Q: The target is an NTF2-related export protein from Mycosphaerellaceae: MADPAATATPFLERYFTTFDFGSRATLEGFYTSSSRLTFEDTTCTGASEIVPFLFEAPKQLEHKRAKTVVDEIGSGGNLSVLVTGLLEFGKRGTTSKFATSLVLGRKEGGTDGEERWVILSQIISISFDGSEEVDMDD

The starting binder is a nanobody, numbered sequentially: QVQLVETGGGLVQAGGSLRLSCATSGFTFSLRTVGWYRQAPGKERELVASITSRGSTKYADSVKGRFTISRDNAKNTISLEMNSLKPDDTAVYYCNILGGWSIFRDNWGQGTQVTVSS

Modelled complex:
């Protein structure tokens, strides 16, 4: 693969556009029954757990100023992706920093001329100003 | 869509006990870490206890040994057993989801008042 970033960019644009502005039910097509998503201490397995979890995100949440780093992993054509940027929430423009790590793979049974990518593994990390959640010691 | 309803508060004398309950809906309860918070007048809301999806618990130092959090995944409920109550435990108690998207949404219920008289 000569340019992994150019390969991943259209997929990521569709993903975030769907999340931010589209029907989140259609995010199911981005995952498989064995995909994993981890957000802090929550781990979802399969689209059936992942999509309801993504629905918990507010509708007025928007990914902005994303930067993407993409690399190939292994000989199987999977892509390791890191996306970082800002999450903007609400009309007042409250923002947080986000990072999401993804492993993209080709959908099994893809045909000639139709390339389908899926998220095999995803980690989401969000940082805010540090005033909201107090973790407990001990 | 997320709903959290707290019950079980009341007036109790110091040294007494209460059990709080939180009914939840609108999210996949069994996958989430959940907890109890409290807010005394003029103070910020603070986390007092949490319980992970696997049942691991954490407590604030001020309540350790006196409070017990538990969950019932079949009923989607969270409980807080409060023993040896002190006047400093007086607050409105709230349950909520910890982590994830909760930092962007105001899911807070009305809470339940706990008042401990000396």
């Amino acid at each position: 693969m000569a340019d992994p970033a150019a390969t991943a960019t259209p997929f990521l644009e569709r993903y975030f556009t769907t999340f931010d502005f589209g029907s989140r039910a259609t995010l199911e097509g981005f995952y498989t029954s064995s995909s994993r998503l981890t957000f802090e201490d929550t781990t979802c397995t399969g689209a059936s757990e992942i999509v309801p979890f993504l629905f918990e995100a507010p509708k007025q949440l928007e990914h902005k100023r994303a930067k993407t780093v993409v690399d190939e992993i292994g000989s199987g054509g999977n892509l390791s992706v890191l996306v970082t940027g800002l999450l903007e929430f609400g009309k007042r423009g409250t923002t947080s920093k986000f990072a999401t790590s993804l492993v993209l793979g080709r959908k099994e049974g893809g045909t000639d001329g139709e390339e389908r990518w899926v998220i095999l593994s995803q980690i989401i990390s969000i940082s805010f100003d540090g005033s909201e959640e107090v973790d407990m010691d001990d | 869509q997320v709903q959290l309803v707290e019950t079980g508060g009341g007036l109790v004398q110091a040294g007494g006990s209460l059990r709080l309950s939180c009914a939840t809906s609108g999210f996949t309860f069994s996958l989430r870490t959940v907890g109890w918070y409290r807010q005394a007048p003029g103070k910020e809301r603070e986390l007092v206890a949490s319980i992970t999806s696997r049942g691991s618990t954490k407590y604030a130092d001020s309540v350790k040994g006196r409070f017990t959090i538990s969950r019932d995944n079949a009923k989607n409920t969270i409980s807080l057993e409060m023993n040896s109550l002190k006047p400093d435990d007086t607050a409105v108690y709230y349950c909520n989801i910890l982590g994830g998207w909760s930092i962007f949404r105001d899911n807070w219920g009305q809470g339940t008042q706990v008042t401990v008289s000396s």

A: All structures and binding outcomes here are computed predictions, not measurements.

Q: Binder L31 rests on target E49, while binder R105 lies against target E56 and P58 and hydrogen-bonds to the E56 backbone. Would L31→M with R105→Y bind any differently from the start, our reference?

A: Yes, more weakly, by prediction. M31 still meets E49, and Y105 keeps the hydrogen bond and P58. However, neither Y105 nor binder F27 packs against E56, and binder G100 loses its backbone hydrogen bond to target E40. Those losses may explain the drop, though neither change is isolated.

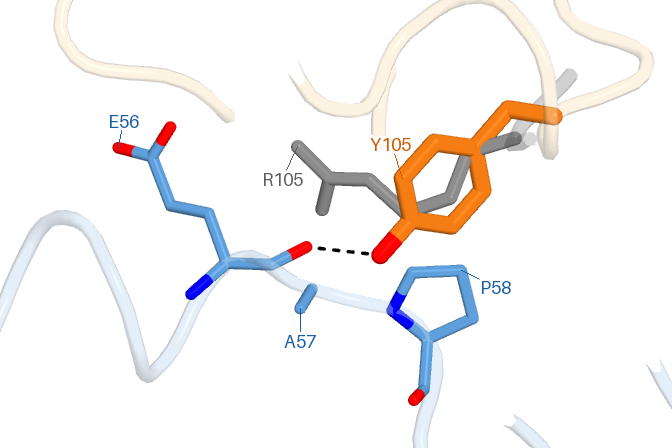
Binder R105→Y near target E56, A57 and P58, with the old side chain gray, the new one orange and target residues blue. Dashes in these pictures mark polar contacts in a single prediction; the text follows the consensus of the predictions, so the two can differ.

Q: Binder T28 grazes target P52 and E56, and binder F104 nestles among target P58, L61, L87, F89, S96 and I126. Quick check on T28→Y with F104→W: gain, loss, or wash?

A: A predicted loss. Y28 reaches target E49, while W104 trades L61 and L87 for target F128. Binder W101 and I103 lose target I124 and I126, respectively. Tryptophan may be too bulky for this hydrophobic patch, though Y28 could also contribute.

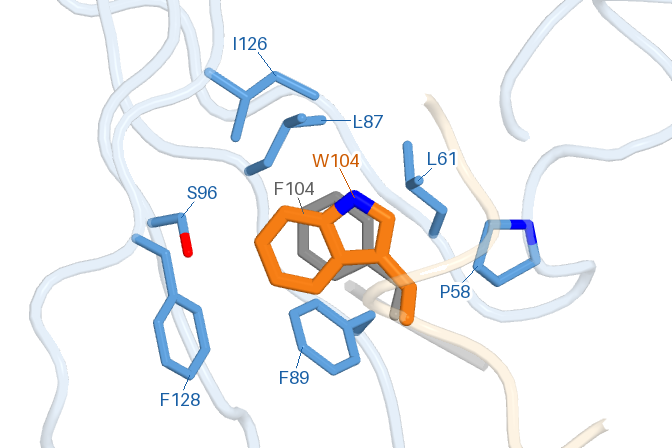
Binder F104→W among target P58, L61, L87, F89, I126 and F128.

Q: Binder I103 leans on target I126 and F128, beside F104's hydrophobic patch. If I103→A and F104→H were made, would binding suffer?

A: Yes, modeled binding would suffer. A103 only brushes target E132, and H104 leaves the patch to hydrogen-bond with that glutamate. Binder R32 also loses its hydrogen bond to target T42. A polar contact is probably poor compensation for lost hydrophobic burial.

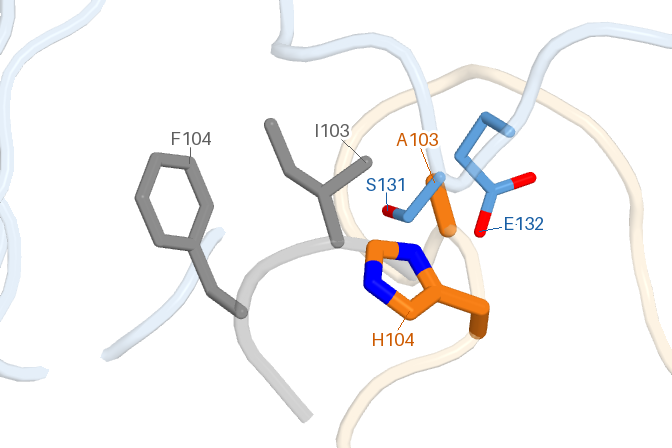
Binder I103→A and F104→H near target S131 and E132, with the old binder overlaid on the new pose.

Q: Binder G100, in CDR3, hydrogen-bonds through its backbone to target E40. Would G100→V bind any differently from the reference?

A: Yes, far more weakly in the prediction, with no reliable placement on the target. The loop, with its present side chains, may be unable to accommodate a branched residue here.

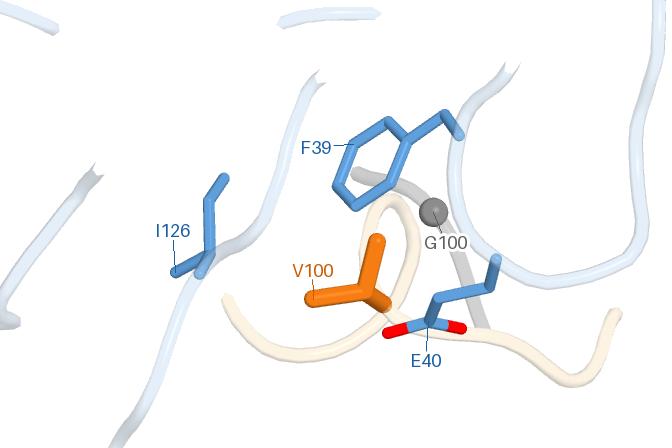
Binder G100→V overlaid on the reference pose, near target F39, E40 and I126.

Q: Binder R32, in CDR1, forms a salt bridge with target E56, hydrogen-bonds to T42 and lies against F53. Binder I103 contacts target I126 and F128. R32→E with I103→V: gain, loss, or wash?

A: A large predicted loss, leaving no trustworthy complex to inspect. Placing a negative charge beside E56 is the likely problem, although the valine's effect cannot be separated.

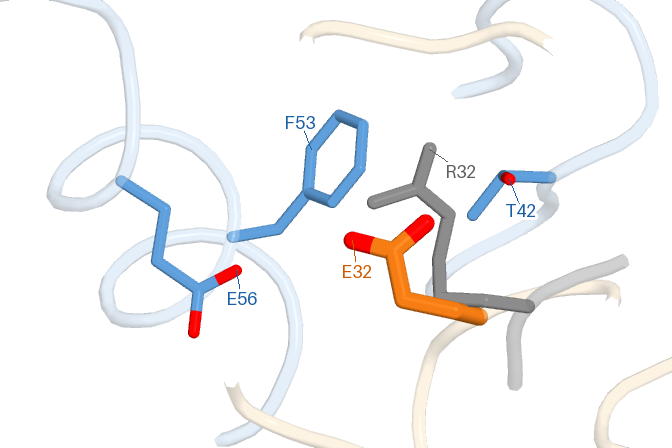
Binder R32→E near target T42, F53 and E56.

Q: Binder T33 hydrogen-bonds to target D41. Binder W101 contacts target F19, F39, F53, E56, A57, L61, I124 and I126, and hydrogen-bonds to the F53 backbone. Would binding suffer with T33→K and W101→V?

A: Yes, it is predicted to suffer badly, and the binder's position becomes uncertain. Valine probably cannot fill the space the indole ring occupies, and lysine may disrupt the D41 bond.

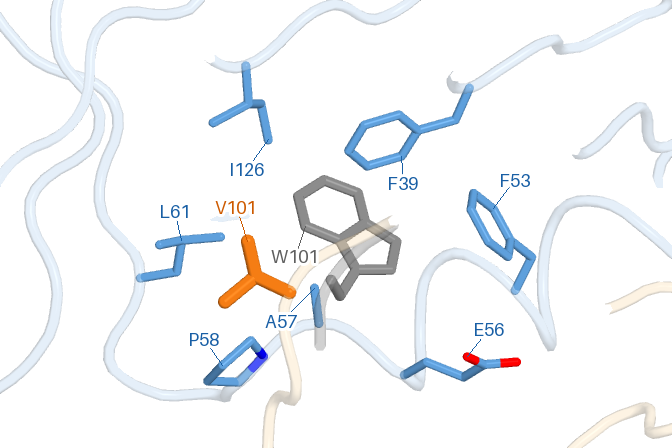
Binder W101→V overlaid on the reference pose, near target F39, F53, E56, L61 and I126.

Q: Binder Y59, in CDR2, skims target M136, and binder G100 has its backbone bond to target E40. Would Y59→K with G100→L bind any differently?

A: Yes, much more weakly, as computed, with no dependable pose. Leucine may crowd this version of CDR3, but the lysine could share responsibility.

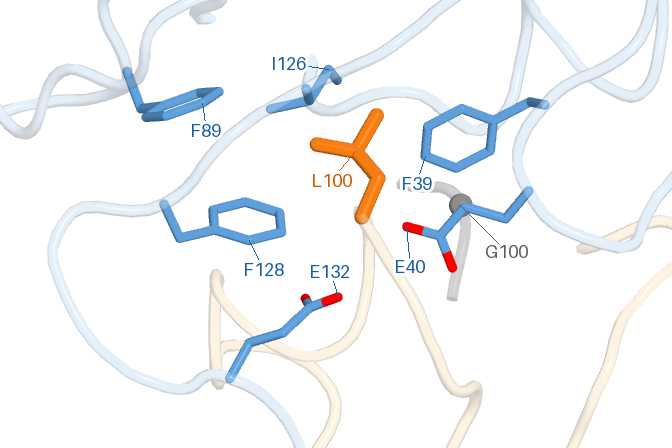
Binder G100→L near target F39, E40, F89, I126 and F128.

Q: F104→G alone removes the binder's ring from the patch around target L61, L87 and F89. Gain, loss, or wash?

A: A predicted loss. G104 makes no lasting contact. CDR1 also rearranges its hydrogen bonds: binder T28 and L31 gain bonds to target E56 and T42, while binder R32 and T33 lose theirs to T42 and D41. This suggests that nonpolar packing at 104 supports the interface.

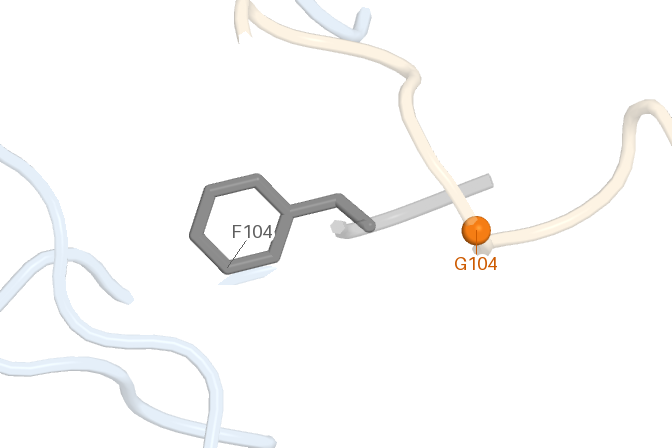
Binder F104→G, with the old binder overlaid on the new pose and no target residue near enough to draw.

Q: Binder L31 touches target E49, while binder S50 has no consistent partner. If L31→Y and S50→A were made, would binding suffer?

A: Yes, predicted binding would suffer severely. Without a credible pose, contacts cannot explain why. Tyrosine might crowd the target surface, or alanine might disturb the nanobody's own structure.

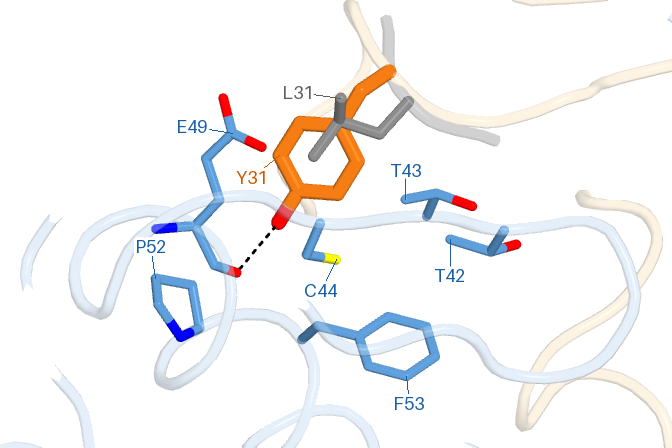
Binder L31→Y near target T42, C44, E49, P52 and F53.

Q: Binder T28 only grazes target P52 and E56, whereas binder F104 sits snugly in its hydrophobic patch. Would T28→I with F104→M bind any differently from the reference, still the starting sequence?

A: Yes, more strongly, by prediction, so this variant becomes the reference. I28 settles against E49 and P52 on the target helix, and M104 meets target P58, F89 and F128. Binder K58 gains target D138, while binder W101 and I103 lose target L61 and I126, respectively. Isoleucine plausibly adds packing while flexible methionine keeps the patch partly covered, but neither earns the credit alone.

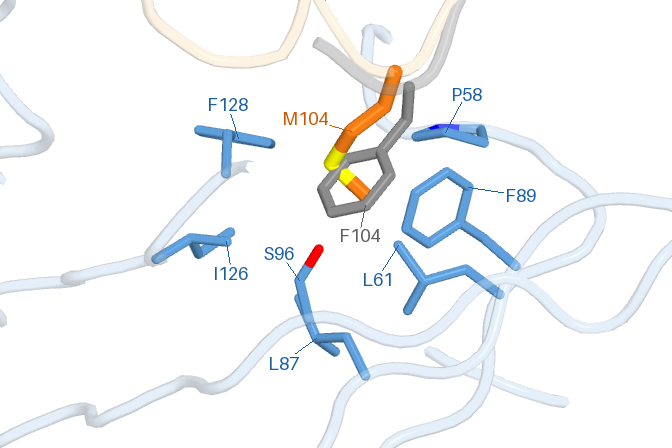
Binder F104→M among target P58, L61, L87, F89, I126 and F128.

Q: Binder Y59 now lightly touches target M136 and D137, and binder I97 skims target E56 and E132. Y59→F with I97→Y: gain, loss, or wash?

A: A large computed loss. F59 forms a backbone-to-backbone hydrogen bond with D137, Y97 hardly reaches E56, and binder K58 loses target D138. These modest shifts do not explain so large a drop.

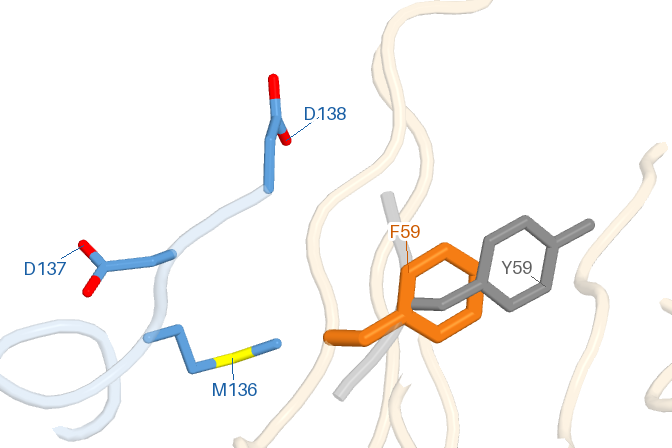
Binder Y59→F near target M136, D137 and D138.

Q: Binder I103 rests on target F128. Binder R105 contacts target E56 and P58 and bonds to the E56 backbone. Would binding suffer with I103→A and R105→N?

A: No, predicted binding would actually improve, and both changes join the reference. A103 still meets F128, and N105 keeps the hydrogen bond and P58, giving up only the packing against E56. Shorter side chains may hold the useful contacts with less crowding or less motion to freeze, though their separate effects are unknown.

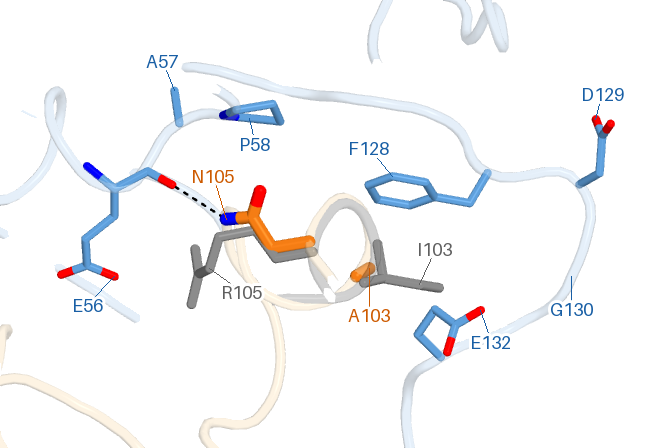
Binder I103→A and R105→N near target E56, P58, F128 and E132.

Q: Binder Y59 has only glancing contact with target M136 and D138. Would Y59→E bind any differently?

A: No, essentially no differently in the model, so the reference keeps tyrosine. E59 finds no stable partner, suggesting that this side chain contributes little to the interface.

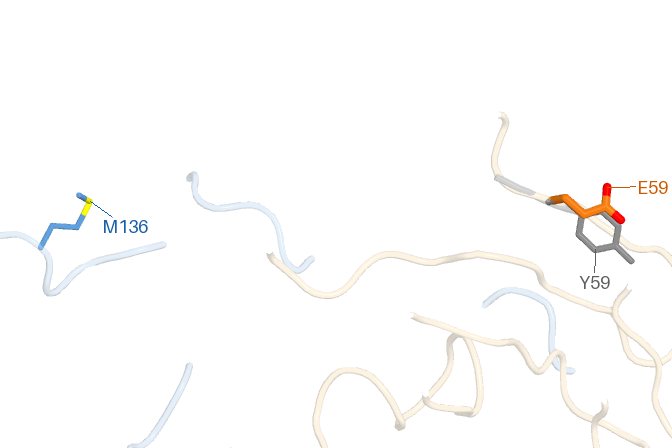
Binder Y59→E near target M136.

Q: Binder R32 engages target T42, F53 and E56, and binder T33 bonds to target D41. R32→N with T33→Y: gain, loss, or wash?

A: A large predicted loss, with no convincing docked arrangement. Asparagine lacks arginine's reach and charge, and tyrosine is far bulkier than threonine, so the pair probably dismantles this polar network.

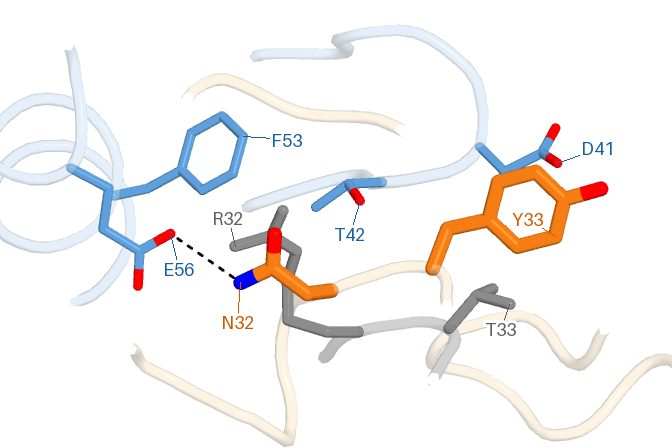
Binder R32→N and T33→Y near target D41, T42, F53 and E56.

Q: Binder L31 lies against target E49, and binder G99 just brushes target E40. If L31→M and G99→V were made, would binding suffer?

A: Yes, it is expected to suffer greatly. M31 leaves E49 and only skims target T42, T43 and C44, while V99 presses against E40. Lost helix packing or strain in CDR3 could be responsible.

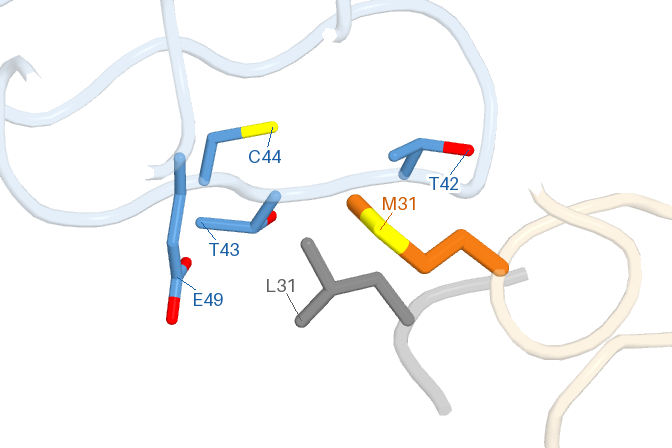
Binder L31→M near target T42, T43, C44 and E49.

Q: Binder G100 still bonds through its backbone to target E40. Would G100→V, made on the current reference, bind any differently?

A: Yes, more strongly, by prediction, and it becomes the reference. V100 keeps that bond and adds packing against target F39, E40 and I126. Binder W101 loses target F19, I124 and its bond to the F53 backbone. The same change is strongly disfavored in the starting sequence, so its effect depends on the intervening changes. Perhaps the smaller residues at binder positions 103 to 105 let the loop accommodate valine.

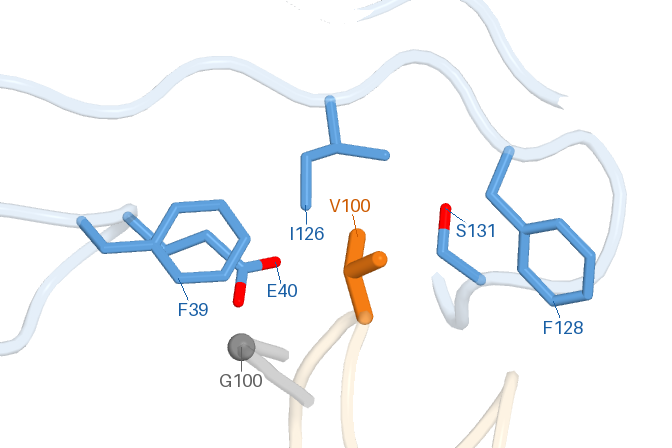
Binder G100→V near target F39, E40, I126 and F128.

Q: Which design is best overall?

A: The one carrying T28→I, G100→V, I103→A, F104→M and R105→N, predicted to bind far better than the start, with a confidently modeled interface: QVQLVETGGGLVQAGGSLRLSCATSGFIFSLRTVGWYRQAPGKERELVASITSRGSTKYADSVKGRFTISRDNAKNTISLEMNSLKPDDTAVYYCNILGVWSAMNDNWGQGTQVTVSS

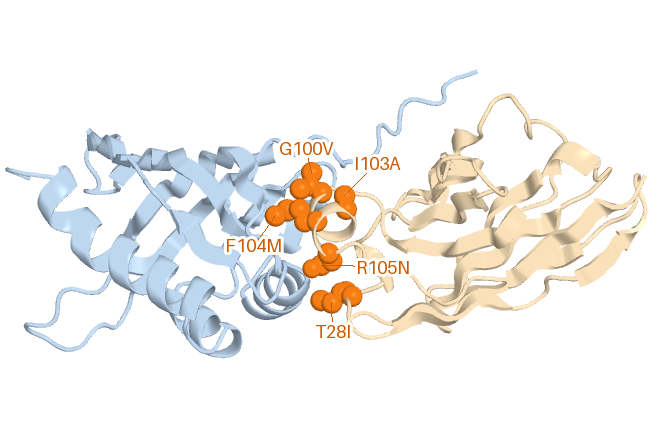
The whole final complex, with the target pale blue, the binder pale orange and side chains that differ from the start as orange spheres.

Q: What does this target want from a binder?

A: The predictions favor a hydrophobic CDR3. Binder W101 supplies a large aromatic ring against target F39, F53 and L54, and M104 a flexible nonpolar chain against target P58, F89 and F128. A small residue at 103 suffices to reach F128, and asparagine at 105 holds the target E56 backbone. In that setting, valine at 100 adds packing while keeping the bond to target E40.

In CDR1, they favor arginine at 32 for target E56 and T42, threonine at 33 for target D41, and aliphatic residues at 28 and 31 against the helix around target E49.

They disfavor removing the side chain at binder 104 or enlarging 100 in the starting loop. Variants that replace R32, T33 or W101, put histidine or tryptophan at 104, or add bulk at 31, 97 or 99 also fare worse, though that evidence comes only from paired changes.